# Shaping a nanobody against an Endozoicomonas cupin

The starting design is a nanobody (VHH) set against a cupin domain-containing protein from Endozoicomonas. Its CDR3 loop runs along the target's Gln43 to Ser45, pairing backbone with backbone, and reaches the target's Lys116. CDR1 rests on the target's Ile36, while CDR2 meets the target's Glu30, Glu32 and Pro112.

Target sequence: MNDIQAEELLLTSTSWDGSLLPEYGSGQPEVEVVKIVVPPSGQVSLHTHPVINAGIILSGELVFQSEDGRKEVHLLEGEAYADVVNQWHKGFNPGHRPTVILIFHAGLKGKPLAIKQS

Starting design: EVQLVESGGGLVQPGGSLRLSCAASGSNFTFIIKAWYRQAPGKGRELVAGISLLGSAYYADSVKGRFTISRDNAKNTLYLQMNSLRPEDTAVYYCAFDLLYYLPGESSDYWGQGTLVTVSS

Co-folded model of the target and the binder:
Amino acid sequence: MNDIQAEELLLTSTSWDGSLLPEYGSGQPEVEVVKIVVPPSGQVSLHTHPVINAGIILSGELVFQSEDGRKEVHLLEGEAYADVVNQWHKGFNPGHRPTVILIFHAGLKGKPLAIKQS
Amino acid sequence: EVQLVESGGGLVQPGGSLRLSCAASGSNFTFIIKAWYRQAPGKGRELVAGISLLGSAYYADSVKGRFTISRDNAKNTLYLQMNSLRPEDTAVYYCAFDLLYYLPGESSDYWGQGTLVTVSS
């Protein structure tokens, strides 16, 4: 009980939809860590990431869906994920509690971290 | 209701400069992407520049080094400084506030009416 403990939450070369993650980009890194609170029934707009990003559900739950809704992941409290890159996706909080997500973006200076479809 | 109003467009000679402003009124949002788009006659709307949630700026390749996006969060205003203007920059310029996270019944994005920029001798 006094030892350093480690639990591997994610090791992947693919995103939650099974697609292969791209190679890391070249340029000056610009890292973002953000905590997002999504209320019950809150929606995640259709968007894409041009950079590798990963997250963890600290509390609550979240559903991600591909643009056409044919691929889906239901993320529960304590679960980590790698998001899709250069692919459109959306999501929502299906639960009755606020969902708290911690997200890491492995960004590049001058490149957007997320792009919404206009 | 959120309203976006662009200003600062006009006629300018090649090589000139303009500064566009976008004033937002209504609700303040967290977790929005603020961006400028443009639409030339007969073309689709294209992204020009944007600011991420935490303030990182990004640009279309065609305007890099010439245009600078900035914001004043206290005034809820987005700016686009356009330098070294070229005839191909002629377009209606729109600002947009894109909500990445929103509640049912809310709009996921808001757009201004546009401001015309004409670059001509």
């Amino acid at each position: 009980m006094n030892d350093i403990q480690a639990e591997e939450l994610l090791l992947t070369s693919t995103s939650w939809d099974g697609s292969l993650l791209p190679e890391y980009g070249s340029g000056q890194p610009e890292v973002e860590v953000v905590k997002i609170v999504v209320p019950p029934s809150g929606q995640v707009s259709l968007h894409t990431h041009p950079v590798i990003n990963a997250g963890i559900i600290l509390s609550g739950e979240l559903v991600f869906q591909s643009e056409d809704g044919r691929k889906e992941v239901h993320l529960l409290e304590g679960e980590a994920y790698a998001d899709v890159v250069n692919q459109w996706h959306k999501g929502f909080n299906p639960g009755h509690r606020p969902t708290v997500i911690l997200i890491f973006h492995a960004g590049l200076k001058g490149k957007p971290l997320a792009i919404k479809q206009s | 209701e959120v309203q976006l109003v662009e200003s600062g467009g006009g006629l300018v000679q090649p090589g000139g400069s303009l500064r566009l402003s976008c004033a937002a009124s209504g609700s303040n949002f967290t977790f929005i992407i603020k961006a400028w788009y443009r639409q030339a006659p007969g073309k689709g709307r294209e992204l020009v520049a944007g600011i991420s949630l935490l303030g990182s700026a990004y640009y279309a390749d065609s305007v890099k080094g010439r245009f600078t996006i900035s914001r004043d969060n206290a005034k809820n205003t987005l700016y686009l400084q356009m330098n070294s203007l070229r005839p191909e920059d002629t377009a209606v310029y729109y600002c947009a506030f894109d909500l990445l996270y929103y509640l049912p019944g809310e709009s996921s994005d808001y757009w201004g009416q546009g401001t015309l920029v004409t670059v001509s001798s």

Every structure and outcome here is a model's prediction, unverified by experiment. Numbering runs sequentially along each chain, without an antibody scheme, and residues are the binder's unless marked as the target's. Each design is compared with the baseline, the best design so far.

## Design 1

Phe31 in CDR1 rests on the target's Ile36. With Phe31 to Tyr, would binding be weaker or stronger?

Prediction: Stronger, most likely. Tyr31 keeps that contact and adds the target's Val34, so the ring probably covers this hydrophobic strand more fully. This becomes the baseline.

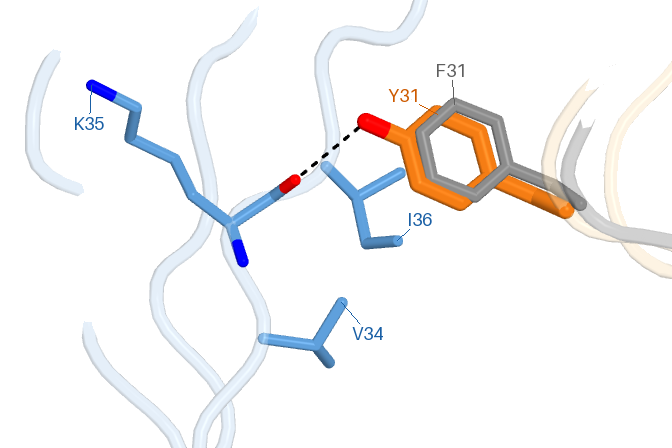
Phe31 to Tyr beside the target's Val34 and Ile36, with the old side chain gray, the new one orange and target residues blue. Here and below, any dashes link polar atoms that lie close in one sampled model; the text goes by what most predictions agree on, which may be fewer bonds.

## Design 2

Ile33, Tyr58 and Leu103, one in each CDR, touch the target's Ala114, Pro112 and Pro39 respectively. After Ile33 to Glu, Tyr58 to Phe and Leu103 to Tyr, does binding go down?

Prediction: Yes, steeply. The model finds no convincing placement for the binder. A charge against alanine may be costly, but the three substitutions cannot be separated.

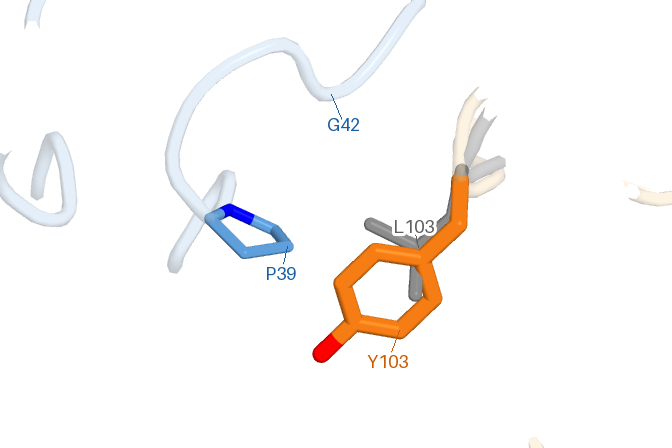
Leu103 to Tyr near the target's Pro39 and Gly42.

## Design 3

Consider Leu99 to Tyr, at a CDR3 residue whose backbone hydrogen-bonds to the target's Ser45. Does it raise, lower or preserve binding?

Prediction: It lowers it sharply, leaving no reliable complex. Tyrosine has the same backbone groups, so its bulk may be disturbing the loop's shape.

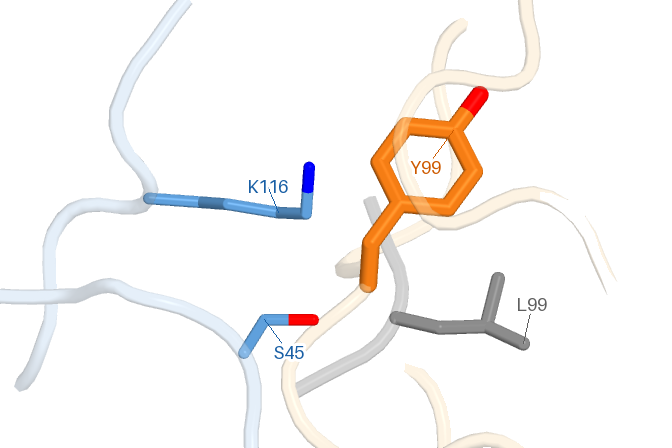
Leu99 to Tyr near the target's Ser45 and Lys116.

## Design 4

Tyr102 in CDR3 pairs its backbone with the target's Gln43 and lies against that residue and the target's Ser45. Is Tyr102 to Phe likely to strengthen binding?

Prediction: No, it is probably neutral. Phe102 keeps all these contacts, suggesting that the hydroxyl contributes little. The baseline keeps tyrosine.

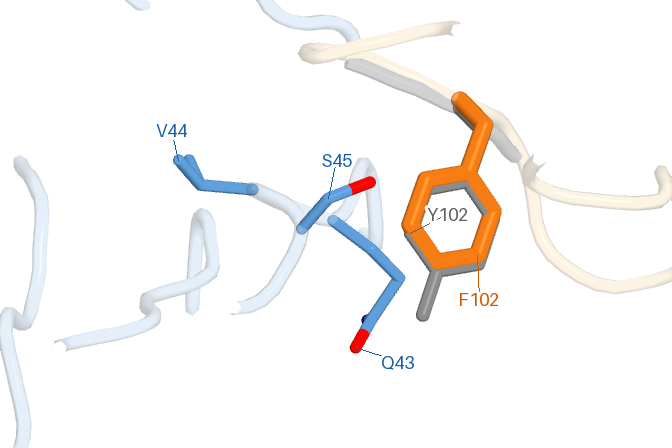
Tyr102 to Phe along the target's Gln43, Val44 and Ser45.

## Design 5

Tyr31 covers the target's Val34 and Ile36, Leu53 in CDR2 grazes the target's Glu32, and Tyr102 lies along the target's Gln43. If Tyr31 to Leu, Leu53 to Phe and Tyr102 to Gly were made, would you expect a stronger or weaker binder?

Prediction: Much weaker, with no trustworthy binding position. Two contacting rings disappear, and glycine may loosen the paired backbone, though no single cause is isolated.

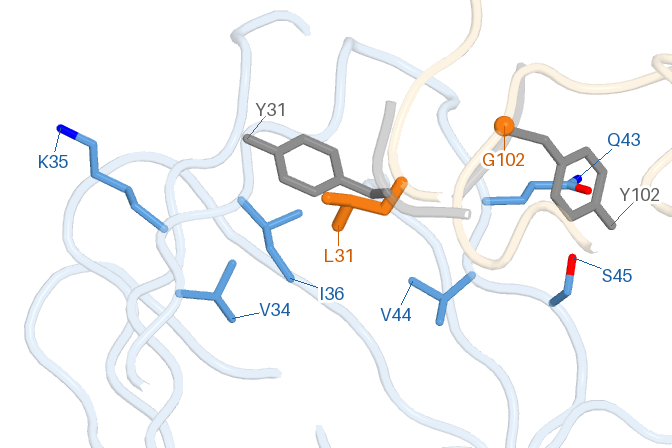
Tyr102 to Gly and Tyr31 to Leu, with the target's Gln43, Ser45, Val34 and Ile36.

## Design 6

In CDR2, Ser56 hydrogen-bonds to the target's Glu30 and Ala57 brushes the target's Gly110. Ser108 in CDR3 hydrogen-bonds to the target's Lys116. Would Ser56 to Val, Ala57 to Thr and Ser108 to Gly weaken or strengthen binding?

Prediction: They most likely weaken it greatly. The model cannot settle on a complex, perhaps because two hydroxyls serving charged partners vanish together.

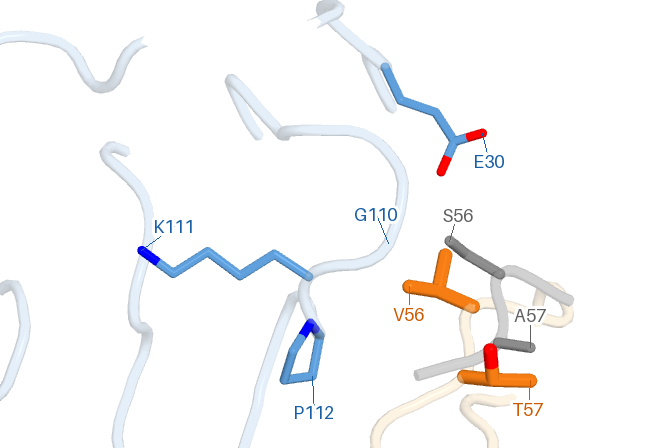
Ser56 to Val and Ala57 to Thr near the target's Glu30, Gly110 and Pro112.

## Design 7

Tyr101 in CDR3 nestles among the target's Ile36, Val38 and Val44. After Tyr101 to Trp, does binding drop?

Prediction: Yes, drastically, and no dependable placement emerges. Tryptophan suits hydrophobic neighbors, but its double ring is probably too large for this space.

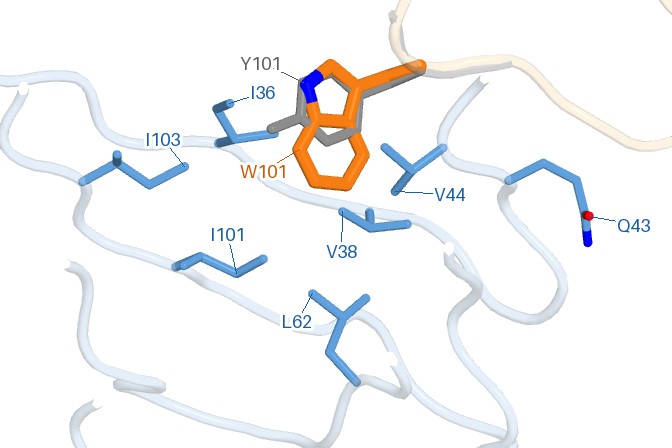
Tyr101 to Trp among the target's Ile36, Val38 and Val44.

## Design 8

Consider Ser56 to Tyr, Tyr58 to Met and Leu100 to Tyr. Ser56 bonds to the target's Glu30 and Tyr58 touches the target's Pro112. Leu100 pairs with the backbone of the target's Ser45 and contacts the target's His47 and Lys116. Is binding raised, lowered or preserved?

Prediction: Lowered greatly, with the binder's position left uncertain. Either new ring could crowd the interface, but the responsible substitution is unknown.

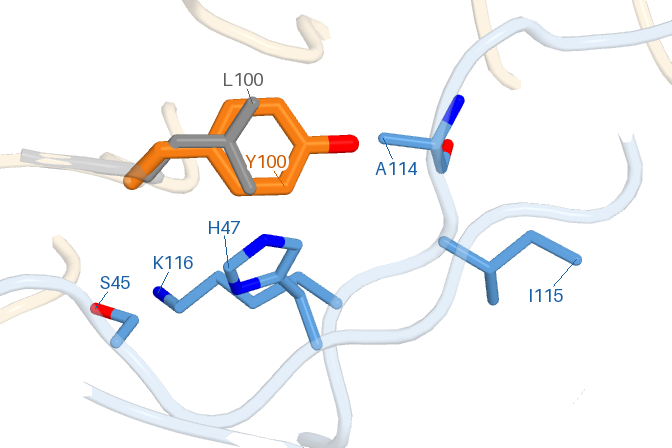
Leu100 to Tyr near the target's Ser45, His47 and Lys116.

## Design 9

Asp98 in CDR3 lies against the target's Lys116. Is Asp98 to Leu likely to strengthen binding?

Prediction: Yes, likely. Leu98 keeps the contact, the backbone of Leu99 gains a hydrogen bond to that lysine, and Tyr58 reaches the target's Lys111. Leucine may suit the lysine's hydrocarbon stem, or spare the cost of stripping water from a charge. The baseline now carries Tyr31 and Leu98.

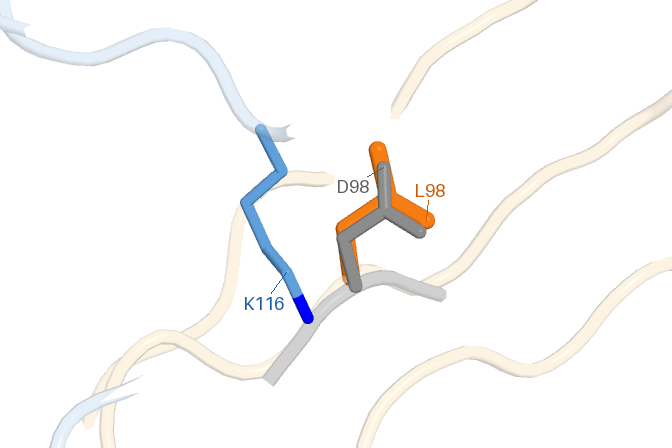
Asp98 to Leu beside the target's Lys116.

## Design 10

Tyr101 still sits among the target's Ile36, Val38 and Val44. If Tyr101 to Ser were made, would you call the result stronger or weaker?

Prediction: Weaker. Ser101 only skims the target's Gln43 to Ser45, and Tyr31 loses a hydrogen bond it makes to the target's Glu32 in the baseline. A small polar side chain probably leaves the hydrophobic patch uncovered.

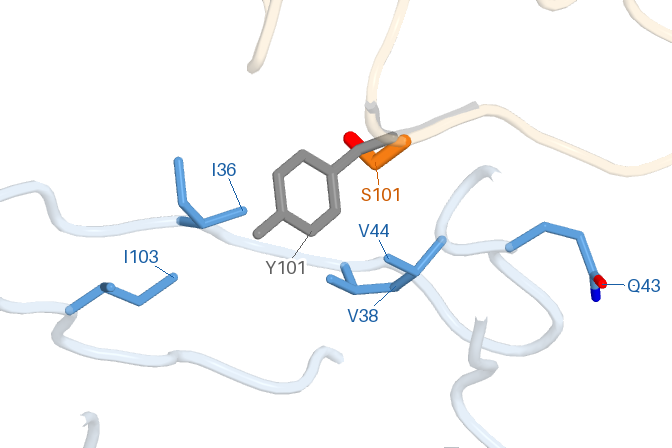
Tyr101 to Ser near the target's Ile36, Val38 and Val44.

## Design 11

Ser107 in CDR3 has no lasting contact with the target. Would the Ser107 to Pro variant bind more weakly or more strongly?

Prediction: Probably neither. Pro107 also stays clear of the target, and the loop apparently tolerates its rigidity. The baseline is unchanged.

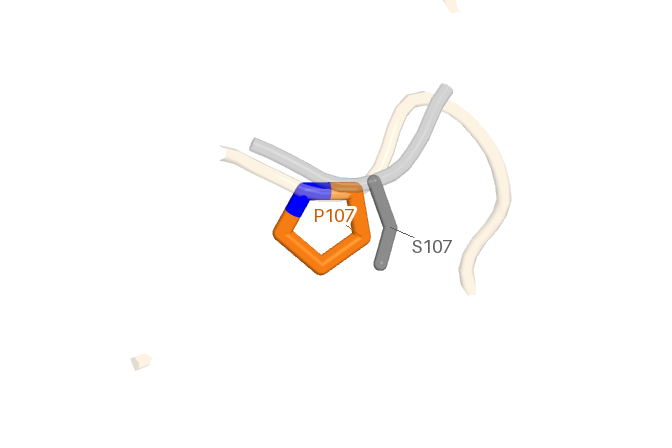
Ser107 to Pro, with no target residue close enough to draw.

## Design 12

Tyr58 in CDR2 spans the target's Gly110, Lys111 and Pro112. After Tyr58 to Ser, does binding go down?

Prediction: Yes, it does. Ser58 retains the latter two contacts but loses the glycine, and Leu99 loses its hydrogen bond to the target's Lys116. The broad ring probably steadies the binder against this target loop.

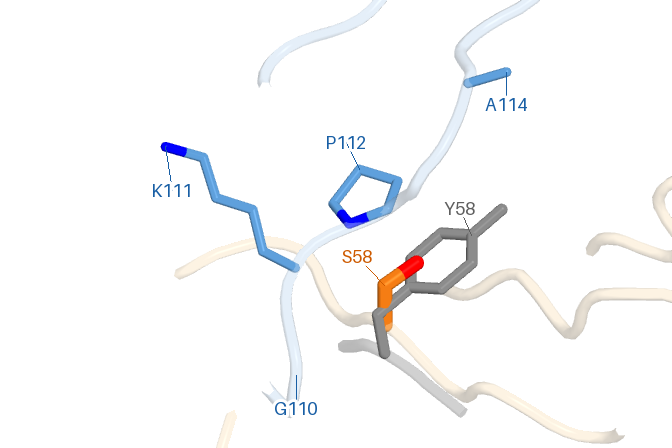
Tyr58 to Ser against the target's Gly110, Lys111 and Pro112.

## Design 13

Consider Ala57 to Thr alone, where alanine just brushes the target's Gly110. Does it raise, lower or preserve binding?

Prediction: It preserves it. Thr57 grazes the target's Gly110 and Lys111, probably too lightly to matter. The baseline keeps alanine.

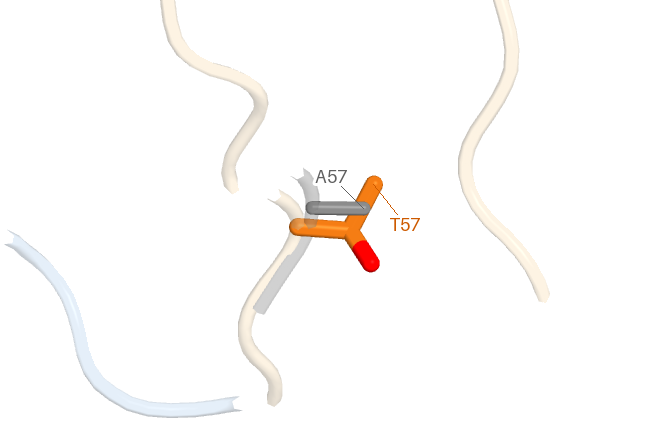
Ala57 to Thr, with no target residue near enough to show.

## Design 14

Tyr31 touches the target's Glu32 and Ile36, Leu98 the target's Lys116, and Tyr101 the patch around the target's Val38. Are Tyr31 to Phe, Leu98 to Asp and Tyr101 to Phe likely to strengthen binding?

Prediction: No, they probably weaken it greatly. Their packing survives, but position 31 loses its hydrogen bond and framework Tyr37 leaves the target's Ser118. Both earlier gains are undone, which may explain the fall; the share due to Phe101 is unknown.

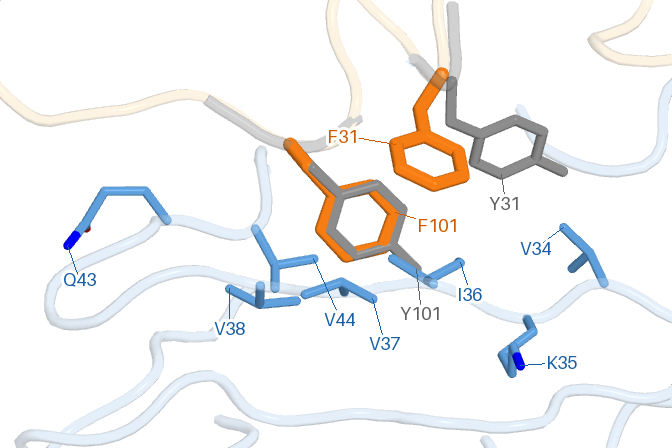
Tyr101 to Phe and Tyr31 to Phe around the target's Ile36, Val38 and Val44.

## Design 15

Leu54 in CDR2 touches the target's Glu32, Ala57 skims the target's Gly110, and Leu98 meets the target's Lys116. With Leu54 to Tyr, Ala57 to His and Leu98 to Trp, would you expect a stronger or weaker binder?

Prediction: Weaker. Tyr54 adds the target's Val34, while Trp98 hydrogen-bonds to the target's Ser45 and touches the target's His47 and Ala114 to Lys116. Yet Tyr31, Ser56 and Leu99 all lose hydrogen bonds. The combined bulk may shift the binder, trading established contacts for less useful ones.

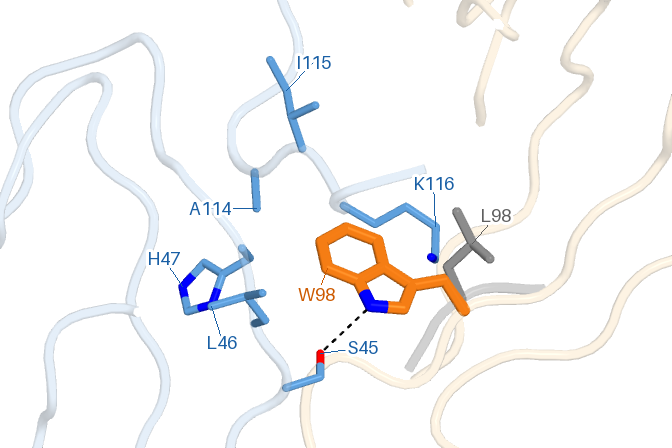
Leu98 to Trp near the target's Ser45, His47 and Lys116.

## Design 16

Tyr31 meets the target's Glu32 and Ile36, Ile33 the target's Ala114, and Tyr58 the target's Gly110 to Pro112. Would Tyr31 to Trp, Ile33 to Val and Tyr58 to Ser make binding weaker or stronger?

Prediction: Far weaker, most likely. Trp31 lies on the target's Val34 and Ile36, but Val33 makes no stable contact, and Leu100 loses the target's Ala114 and Lys116. Ser58 is already unfavorable alone, and shortening position 33 may loosen the same side further.

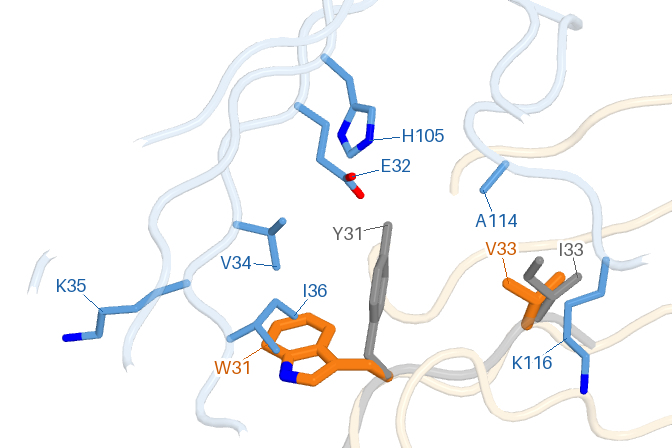
Tyr31 to Trp and Ile33 to Val, with the target's Val34, Ile36 and Ala114.

## Design 17

Tyr31 and Leu54 both contact the target's Glu32, while Tyr31 and Tyr101 share the target's Ile36. After Tyr31 to Trp, Leu54 to Gly and Tyr101 to Val, does binding go down?

Prediction: No, it goes up instead. Trp31 reaches the target's Ile36, His49 and Ile103, while Val101 keeps the target's Val38. Ser52 and the backbone of Gly54 hydrogen-bond to the target's Glu32, and Thr30 bonds to the backbone of the target's Val37. A few contacts elsewhere disappear.

Valine may make room for tryptophan while staying hydrophobic, and glycine may let CDR2 approach the glutamate. No substitution can be credited alone, and all three enter the baseline.

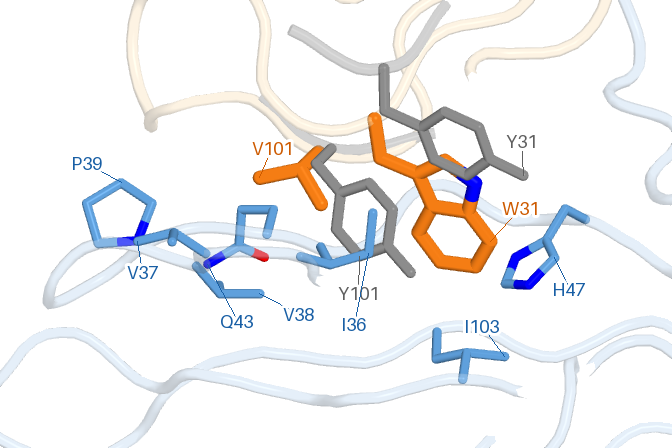
Tyr31 to Trp and Tyr101 to Val near the target's Ile36, Val38 and Ile103.

## Design 18

Consider Ala57 to Asn, with alanine still only grazing the target's Gly110. Is binding raised, lowered or preserved?

Prediction: Lowered sharply. Asn57 makes the same light contact, yet Thr30 loses the target's Val37 and Trp31 loses the target's His49. The local contacts do not explain these distant losses.

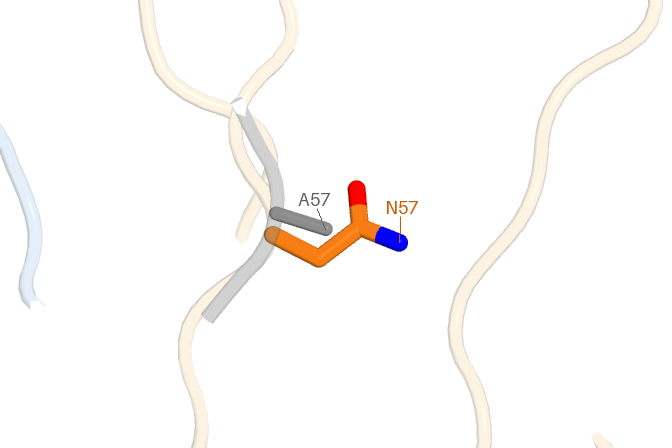
Ala57 to Asn, with no target residue within drawing range.

## Design 19

Leu98 now only brushes the target's Lys116. Is Leu98 to Asp likely to strengthen binding?

Prediction: No, it probably weakens it greatly. Asp98 forms a salt bridge with the lysine, but Thr30 loses the target's Val37 and Trp31 loses the target's Ile36. As in design 9, leucine is favored; the charge may draw the binder away from its CDR1 contacts.

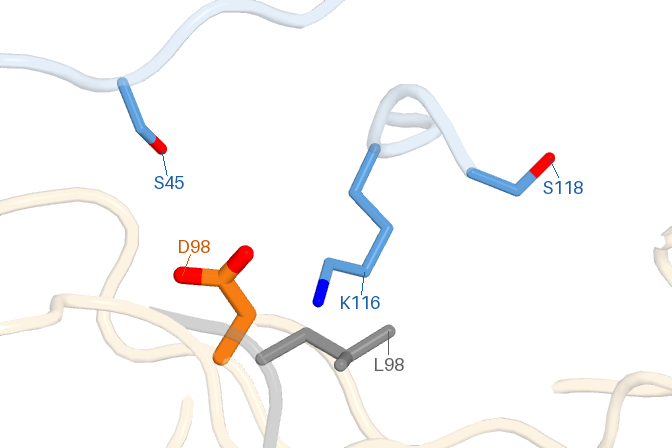
Leu98 to Asp near the target's Ser45, Lys116 and Ser118.

## What this target wants

Design 17 is the best overall, predicted to bind far better than the start, with a confidently modelled interface. It carries Phe31 to Trp, Leu54 to Gly, Asp98 to Leu and Tyr101 to Val.

Final design: EVQLVESGGGLVQPGGSLRLSCAASGSNFTWIIKAWYRQAPGKGRELVAGISLGGSAYYADSVKGRFTISRDNAKNTLYLQMNSLRPEDTAVYYCAFLLLVYLPGESSDYWGQGTLVTVSS

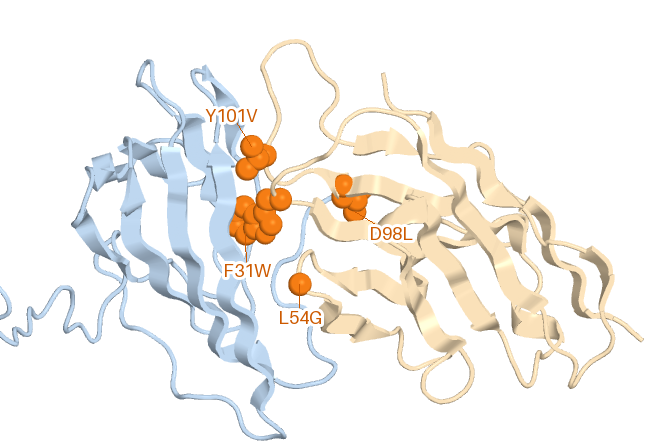
The final complex, with the target pale blue, the binder pale orange and side chains that differ from the start as orange spheres.

The predictions favor hydrophobic cover around the target's Ile36 and Val38, best supplied here by large Trp31 and compact Val101, together with Gly54. CDR3 pairs with the target's Gln43 and Ser45 through the backbones of Tyr102 and Leu100, and either tyrosine or phenylalanine serves at 102.

In CDR2, the favored design offers hydrogen bonds from Ser52, Gly54 and Ser56 to the target's glutamates, and the ring of Tyr58 to the target's Pro112. Ile33 covers the target's Ala114. Ser108 and Asp109 supply polar partners for the target's Lys116, while position 98 does best as leucine.

The predictions disfavor Asp98, even with a salt bridge, along with Tyr99, Asn57, Ser58, and either tryptophan or serine at 101. New contacts appear to help only when the rest of the interface stays well seated.